# Side-chain changes in a nanobody designed against an AraC-type DNA-binding protein

The target is an AraC-type DNA-binding protein from Actinomycetes. Its site is formed by two helical stretches and the loop that follows the second.

Target sequence: MAARPEAVADGADETALDLLRALLTGGAPPLFAAKDYIDRHLGDHELSPARVAAVVGMSARHLGRLFAAEGDTPGRYVLRRRLARARRELADPATRHRTIADIAHRWGFASHAHFTRVFRAEYGHPPTDLR

Starting nanobody (VHH): EVQLVESGGGLVQPGGSLRLSCAASGFTFSDYSMSWVRQAPGKGLEWVSYIGLIIGSTNYADSVKGRFTISRDNSKNTLYLQMNSLRAEDTASYYCARSLGGRRNFDVWGQGTLVTVSS

Co-folded model of the target and the binder:
């Protein structure tokens, strides 16, 4: 009878947790790994701080503290990145065939109305001004 | 209870510089975009500059581009306007304004600070 592999969960330290995070993220520091995951999943409107924390192997509280050290939050970072990507696409002549609604959806905004409000609040003008 | 208080105005010679400050209280400063708006003597309101709440994107009226810089420090609840290469036409009362969204919809204003550019 072949022996079962033993689960080694008890006694894990910060170093072991760092190694697990590195394996999941290709060796990046934890905050960079969280940002990299967010940047790769901006188009998923269900992206959440809880999902980011789970993927990078930390609690949502710890993730929040890492962002807070930079004066930020995971939610604000997501919104910032979505807005920047949407603005770049809106301004690019090569993507002029895409509607504003399509670009908003593409970058994870669930509604055109919400996108327009957030965009105007950030840039001081509506998205249509870039078209 | 919600307040914006401007300071830093004064008399300056053409070509000079001033830095205006706007202290915010009674609300979550980082949740709002902000503007500077000015009013020259006997004239209407003129929007000067805007700063966003998420990225901190800035934009300026053409009349001040390259000379004025808006900034904010959310940890100090303070908005700034650095004004360089001042001209006589910049003479105005300068107001800090909290935006509801966009450059022309403001719900809270400061009392203003007078900037006079004169030789």
């Amino acid at each position: 009878m072949a022996a079962r592999p033993e689960a080694v969960a008890d006694g894990a330290d910060e170093t072991a947790l760092d190694l697990l995070r590195a394996l999941l993220t290709g060796g990046a520091p934890p905050l960079f790994a969280a940002k990299d995951y967010i940047d790769r999943h901006l188009g998923d409107h269900e992206l959440s701080p809880a999902r980011v924390a789970a993927v990078v192997g930390m609690s949502a509280r710890h993730l929040g503290r890492l962002f807070a050290a930079e004066g930020d939050t995971p939610g604000r970072y997501v919104l910032r990145r979505r807005l920047a990507r949407a603005r770049r696409e809106l301004a690019d002549p090569a993507t002029r065939h895409r509607t504003i609604a399509d670009i908003a959806h593409r970058w994870g905004f669930a509604s055109h109305a919400h996108f327009t409000r957030v965009f105007r609040a950030e840039y001081g003008h509506p998205p249509t001004d870039l078209r | 209870e919600v307040q914006l208080v401007e300071s830093g105005g004064g008399l300056v010679q053409p070509g000079g510089s001033l830095r205006l400050s706007c202290a915010a209280s009674g609300f979550t400063f980082s949740d709002y975009s902000m503007s500077w708006v000015r009013q020259a003597p006997g004239k209407g309101l003129e929007w000067v500059s805007y700063i966003g709440l998420i990225i901190g994107s800035t934009n300026y009226a053409d009349s001040v581009k390259g000379r004025f810089t808006i900034s904010r420090d959310n940890s100090k609840n303070t908005l700034y306007l650095q004004m360089n290469s001042l001209r006589a036409e910049d003479t105005a009362s300068y107001y800090c304004a909290r935006s509801l969204g966009g450059r022309r919809n403001f719900d809270v204003w400061g009392q203003g600070t007078l900037v006079t550019v004169s030789s």

On the target, one stretch contributes R76, L79, R80, L83 and A84, the other V118 and R120 to Y123, and the loop G124 and H125. The starting binder engages the site mainly through CDR2. Its residues are numbered sequentially, not by an antibody scheme. All structures and effects on binding here are computed, and none has been measured. Each step alters the best design so far, called the baseline.

## 1. I to L at position 54

In the binder's CDR2, I54 rests against target L79, R80 and L83, and its backbone hydrogen-bonds to R80 and E122. Leucine is superior by the score and enters the baseline. L54 lies against target R76, L79 and R80 and keeps the bond to E122. Both side chains are hydrophobic and equal in size, so the gain probably reflects shape.

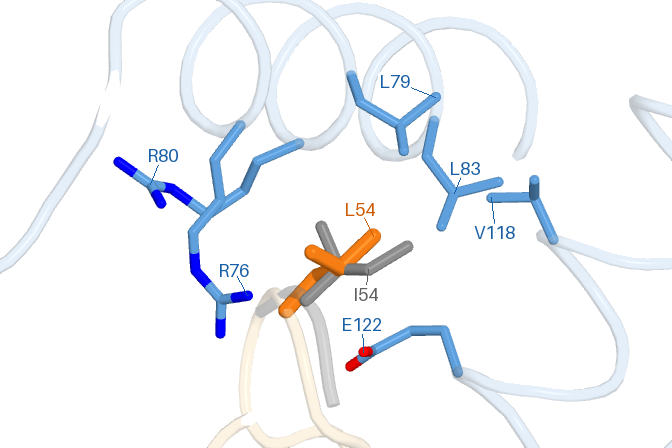
I to L at position 54, with the old side chain in gray, the new one in orange, and target R76, L79, R80, L83 and E122 in blue. Only one of the repeated predictions is pictured each time, with dashes for its possible hydrogen bonds; the discussion ignores those that don't recur across predictions.

## 2. L to K at position 100 and R to D at position 104

Neither L100 nor R104, both in the binder's CDR3, has a lasting contact with the target. The calculation favors the pair, and both changes are carried forward. K100 remains unengaged, but D104 forms a salt bridge with target R120, and binder R103 gains a main-chain hydrogen bond with target G124. Reversing a positive charge near R120 is a plausible cause, although the two changes are not separated here.

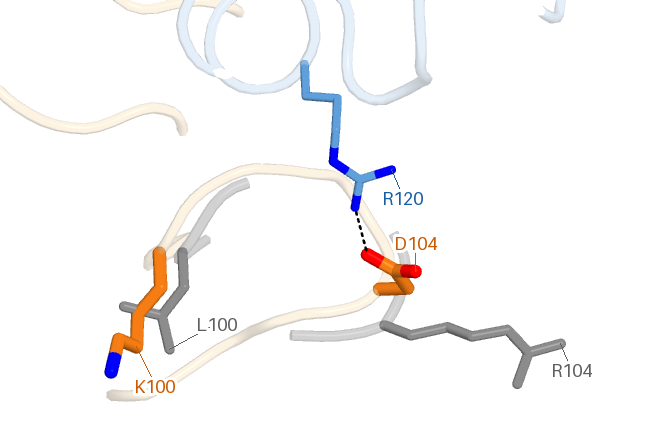
R to D at position 104 and L to K at position 100, with target R120.

## 3. L to E at position 54

Binder L54 sits against target R76, L79 and R80. Glutamate in its place is predicted to be very harmful, and leucine stays. The variant has no reliable binding pose. Despite the nearby arginines, this spot probably presents a nonpolar surface, made of L79 and the arginines' hydrocarbon stems, where burying a charge is costly.

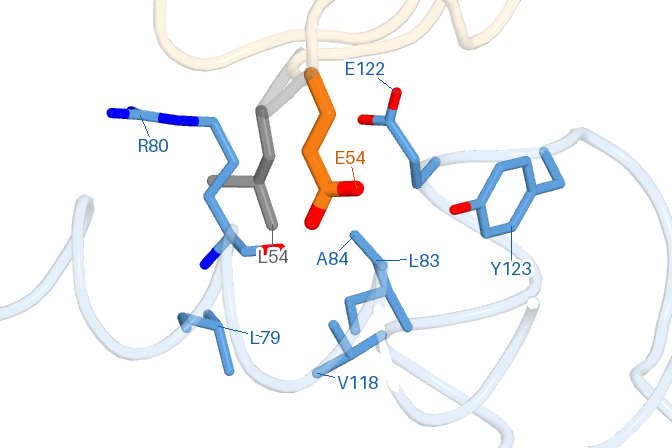
L to E at position 54, overlaid on the baseline pose, with target L79, R80, L83 and E122.

## 4. S to R at position 33

S33, in the binder's CDR1, hydrogen-bonds to the backbone of target A121. The arginine variant is inferior by the score and is set aside. R33 reaches the backbone of both R120 and A121, but binder Y50 loses its hold on those target residues and bonds to Y123 instead. The long side chain seems to displace Y50, a cost that extra packing by binder L53 and I55 does not repay.

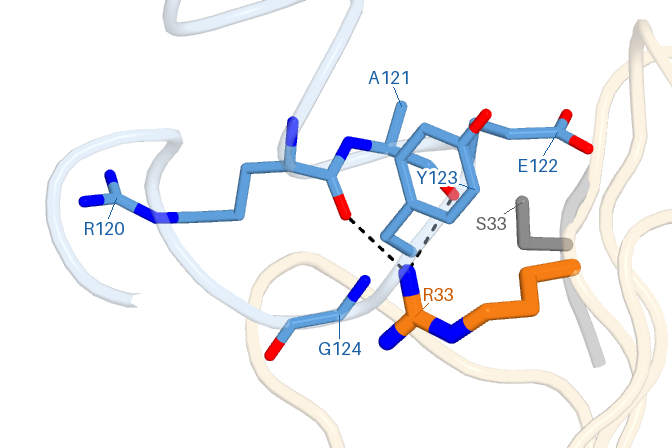
S to R at position 33, with target R120 to G124.

## 5. L to P at position 54 and G to S at position 56

Binder L54 and G56 both make backbone hydrogen bonds to target E122, and L54 also covers R76, L79 and R80. Together the changes are strongly disfavored by the calculation, and neither is kept. The binder can no longer be placed with confidence. Proline lacks the amide hydrogen needed to bond to E122, and serine may strain a turn suited to glycine, so either could be responsible.

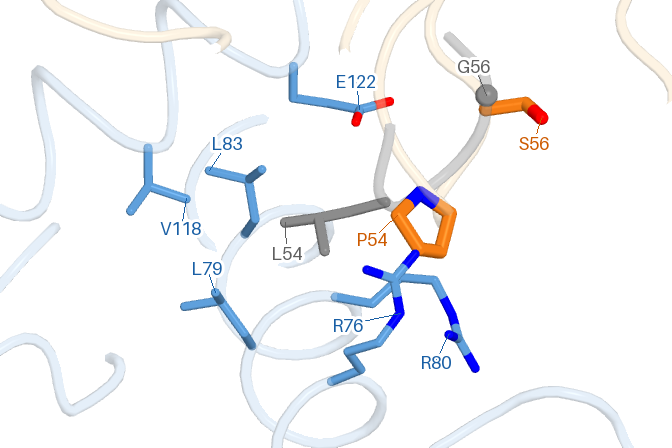
L to P at position 54 and G to S at position 56, overlaid on the baseline pose, with target R76, L79, R80 and E122.

## 6. D to P at position 31

In the baseline, D31 of CDR1 forms a salt bridge with target R76. By the score, proline is far inferior, so aspartate remains. P31 makes no persistent contact with the target. The lost charge pair probably contributes, and proline may also distort the loop.

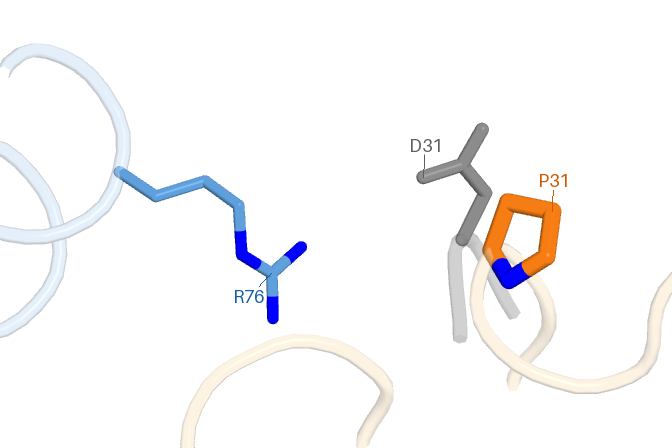
D to P at position 31, with target R76.

## 7. Y to Q at position 50

Binder Y50 lies across target A121, Y123 and G124 and hydrogen-bonds to the backbone of R120 and A121. The change is predicted to be harmful and is dropped. Q50 retains only the bond to A121, while binder S33 loses its bond to A121 and binder R103 parts from G124. The aromatic ring appears to supply a broad packing surface that also steadies neighboring contacts.

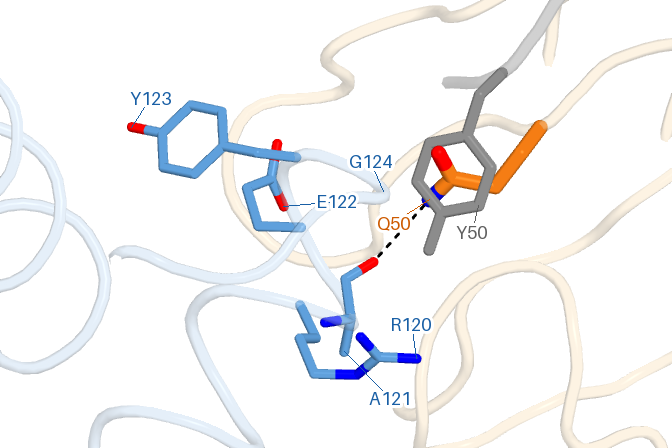
Y to Q at position 50, with target R120 to G124.

## 8. S to W at position 30 and G to E at position 56

Binder S30 only grazes target R76, and binder G56 bonds through its backbone to target E122. The pair is predicted to be harmless but of no clear benefit, leaving the baseline unchanged. W30 spreads over target G71, D72, T73 and R76, and E56 preserves the backbone bond. However, binder D31 loses its salt bridge with R76, and binder S57 no longer packs against E122. The gains and losses may simply cancel.

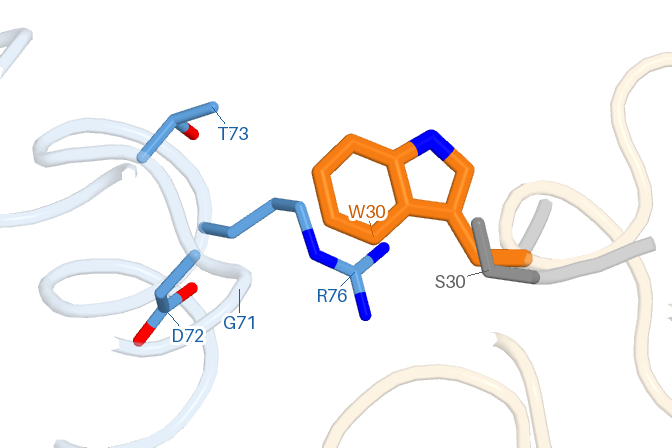
S to W at position 30, with target G71, D72, T73 and R76.

## 9. G to Y at position 52

G52 of the binder makes only glancing contact with target A121 and E122. The calculation strongly disfavors tyrosine, and glycine is retained. No dependable pose emerges. The sparse contacts of G52 need not mean free space, as a large ring here probably prevents CDR2 from approaching the helix.

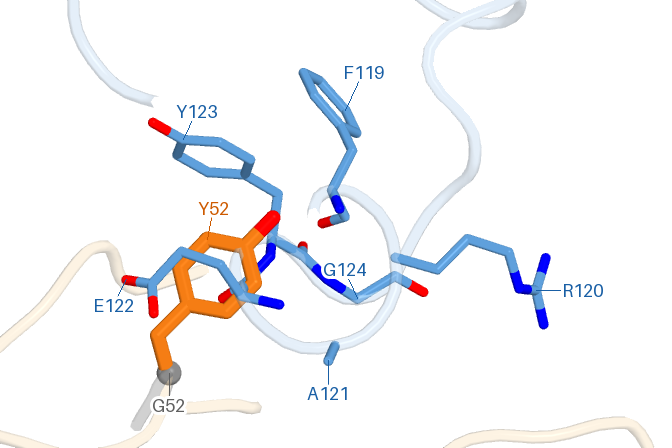
G to Y at position 52, overlaid on the baseline pose, with target F119 to G124.

## 10. G to R at position 56

Binder G56 contributes a backbone hydrogen bond to target E122. Arginine is far inferior by the score and is not adopted. R56 makes the same bond, so the contacts do not explain the result. Glutamate is tolerated here alongside W30 in step 8, which suggests that positive charge near an arginine-rich site may matter more than the loss of glycine.

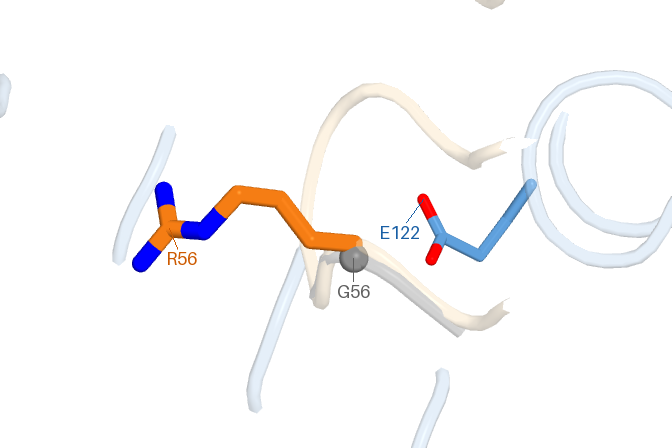
G to R at position 56, with target E122.

## 11. I to P at position 55 and S to R at position 57

Binder I55 touches target R80, A84 and E122, while binder S57 touches E122 and Y123. Both backbones hydrogen-bond to E122, as does the serine hydroxyl. This combination is predicted to be very harmful, and the baseline stands. The modelled complex is too uncertain to interpret. Losing an amide hydrogen and a hydroxyl could dismantle the bonds around E122, but the share of each change is unknown.

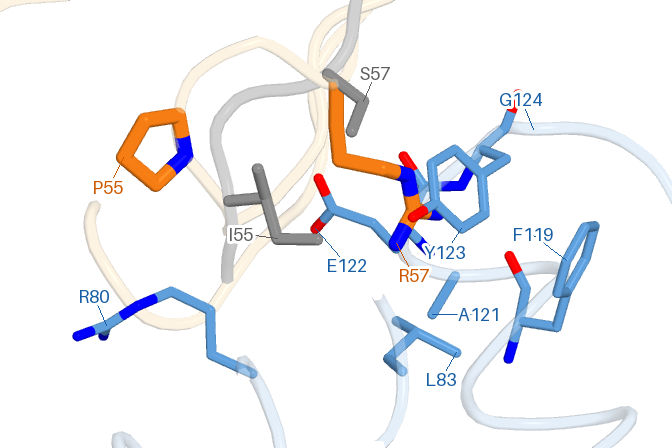
I to P at position 55 and S to R at position 57, overlaid on the baseline pose, with target R80, L83, E122 and Y123.

## 12. L to M at position 54 and G to F at position 102

Binder L54 leans on target R76, L79 and R80, while G102 in CDR3 brushes target R120, A121 and G124. The double variant is heavily disfavored by the calculation and is discarded. It yields no trustworthy pose. Flexible methionine may fit less well than leucine, or phenylalanine may crowd the end of the helix; this step cannot distinguish the two.

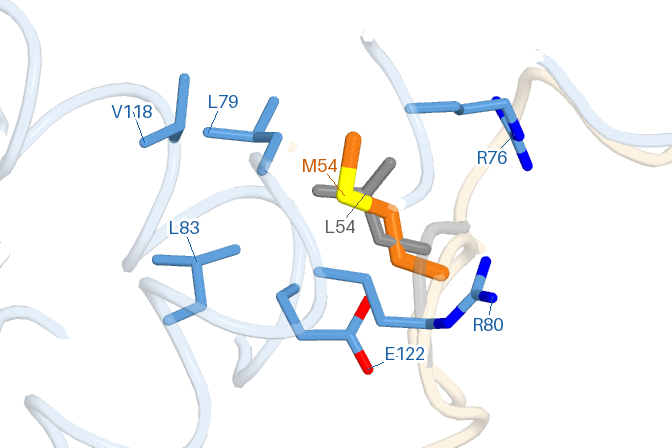
L to M at position 54, with target R76, L79, R80, L83 and E122.

## 13. L to W at position 54

Binder L54 combines packing against target R76, L79 and R80 with a backbone bond to E122. Tryptophan is far inferior by the score, and leucine is kept. The binder shifts to a different pose, in which W54 has no stable contact and binder D31 loses its salt bridge with R76. The ring is probably too large, suggesting that hydrophobicity alone is insufficient here.

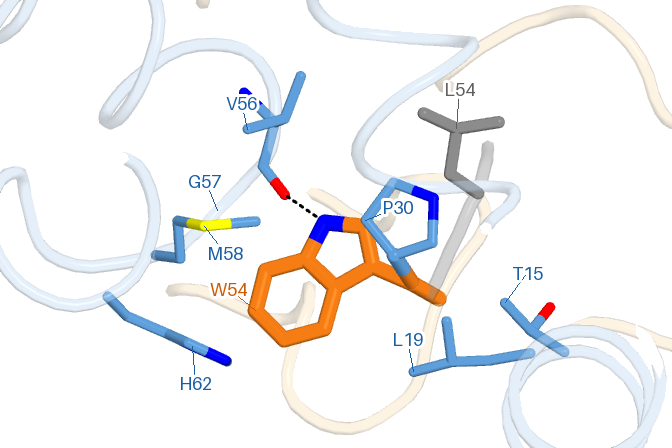
L to W at position 54, with the baseline binder overlaid on the variant's pose, and target T15, L19, P30, V56, M58 and H62.

## 14. L to A at position 53

The side chain of binder L53 meets target A121, and its backbone hydrogen-bonds to R76 and E122. Alanine is predicted to be helpful and joins the baseline. A53 gives up the A121 contact but keeps both backbone bonds, and binder I55 now reaches target L83. A smaller side chain may let the loop settle more closely against the helices.

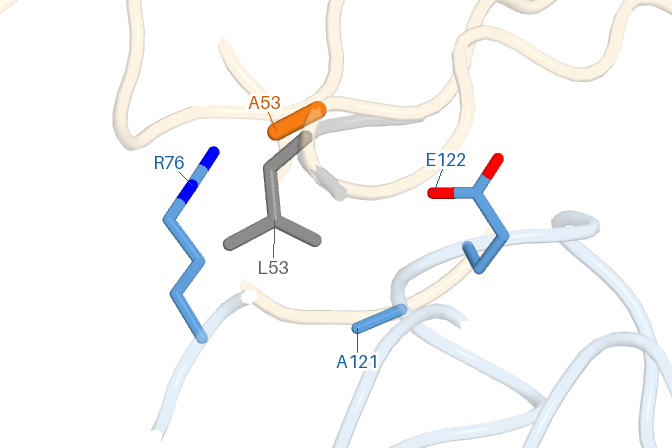
L to A at position 53, with target R76, A121 and E122.

## 15. G to E at position 102

Binder G102 lightly contacts target R120, A121 and G124. Glutamate is disfavored by the calculation and is not carried forward. E102 forms a salt bridge with R120, and binder G101 gains a main-chain bond with A121. In exchange, binder D104 loses its bridge to R120 and binder R103 its bond to G124. The new acid apparently competes for an arginine that already has a partner.

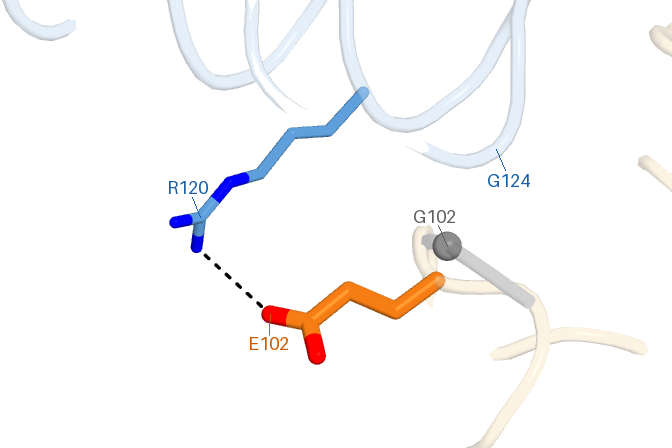
G to E at position 102, with target R120 and G124.

## 16. G to Q at position 101

The backbone of binder G101 hydrogen-bonds to target R120. With glutamine the design is inferior by the score, so glycine stays. Q101 rests against target R117 and no longer makes the bond to R120. Glycine may permit a loop conformation that this bond requires.

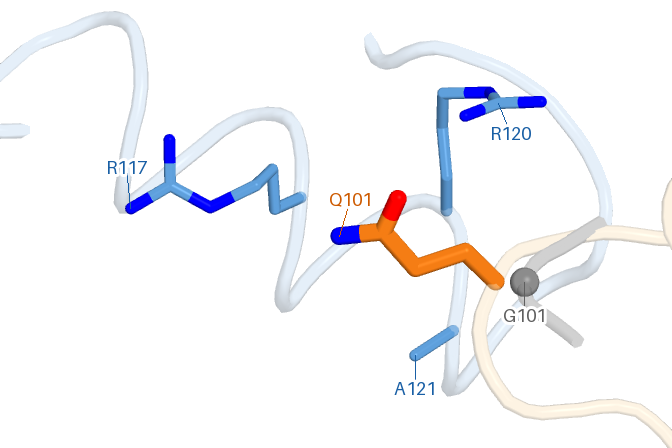
G to Q at position 101, with target R117, R120 and A121.

## 17. D to L at position 104

Binder D104 pairs with target R120 in a salt bridge. Leucine is predicted to be harmful, and aspartate is retained. L104 finds no steady partner, and binder R103 stops packing against target G124. This single change supports the inference that D104 contributes to the gain in step 2.

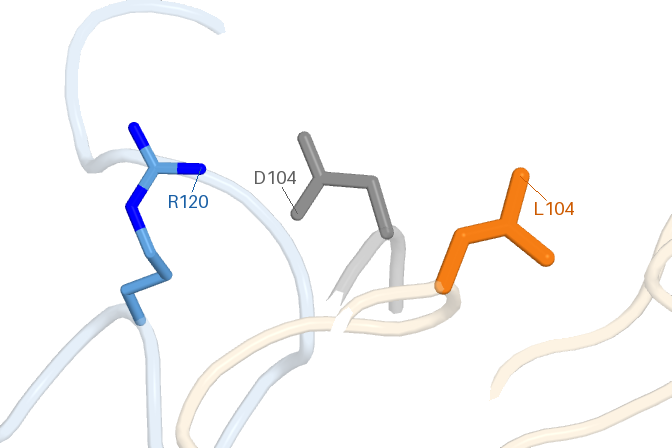
D to L at position 104, with target R120.

## The resulting design

The best design is the baseline set in step 14. It carries L to A at position 53, I to L at position 54, L to K at position 100 and R to D at position 104. It is far superior to the starting nanobody by the score, and its interface is predicted with confidence.

Final sequence: EVQLVESGGGLVQPGGSLRLSCAASGFTFSDYSMSWVRQAPGKGLEWVSYIGALIGSTNYADSVKGRFTISRDNSKNTLYLQMNSLRAEDTASYYCARSKGGRDNFDVWGQGTLVTVSS

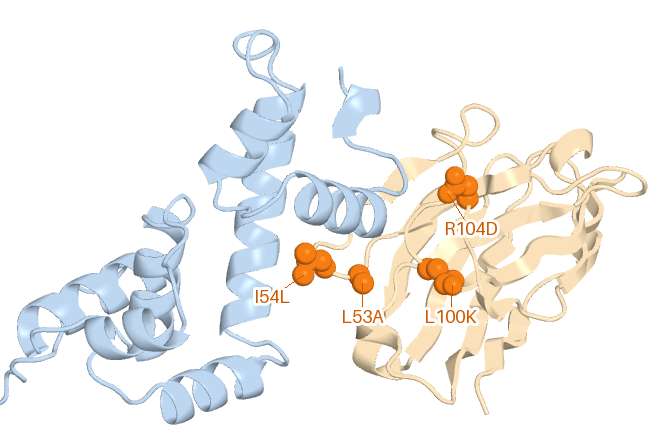
The whole final complex, with the target in pale blue, the binder in pale orange and the side chains that differ from the start as orange spheres.

## What this target wants from a binder

The predictions favor a CDR2 loop that surrounds target E122 with backbone hydrogen bonds from positions 53 to 57, joined by the S57 hydroxyl. Small residues suit binder positions 52 and 53, while the medium-sized hydrophobic L54 and I55 cover the target helix from R76 to A84. Tyrosine is preferred at binder position 50, where it lies over target A121, Y123 and G124, with binder S33 and N59 bonding to the nearby target backbone.

Around this core, the calculation favors acidic partners for two target arginines: binder D31 for R76 and binder D104 for R120. It also prefers glycine at binder positions 101 and 102.

The predictions argue against charge or a bulky ring at binder position 54, a large residue at 52, arginine at 33 or 56, and a second acid competing for target R120. Every variant that adds proline to a contacting loop is strongly disfavored, although only the one at position 31 is tested alone. In these steps, new contacts that displace existing salt bridges or hydrogen bonds to target R76 or R120 bring no predicted benefit.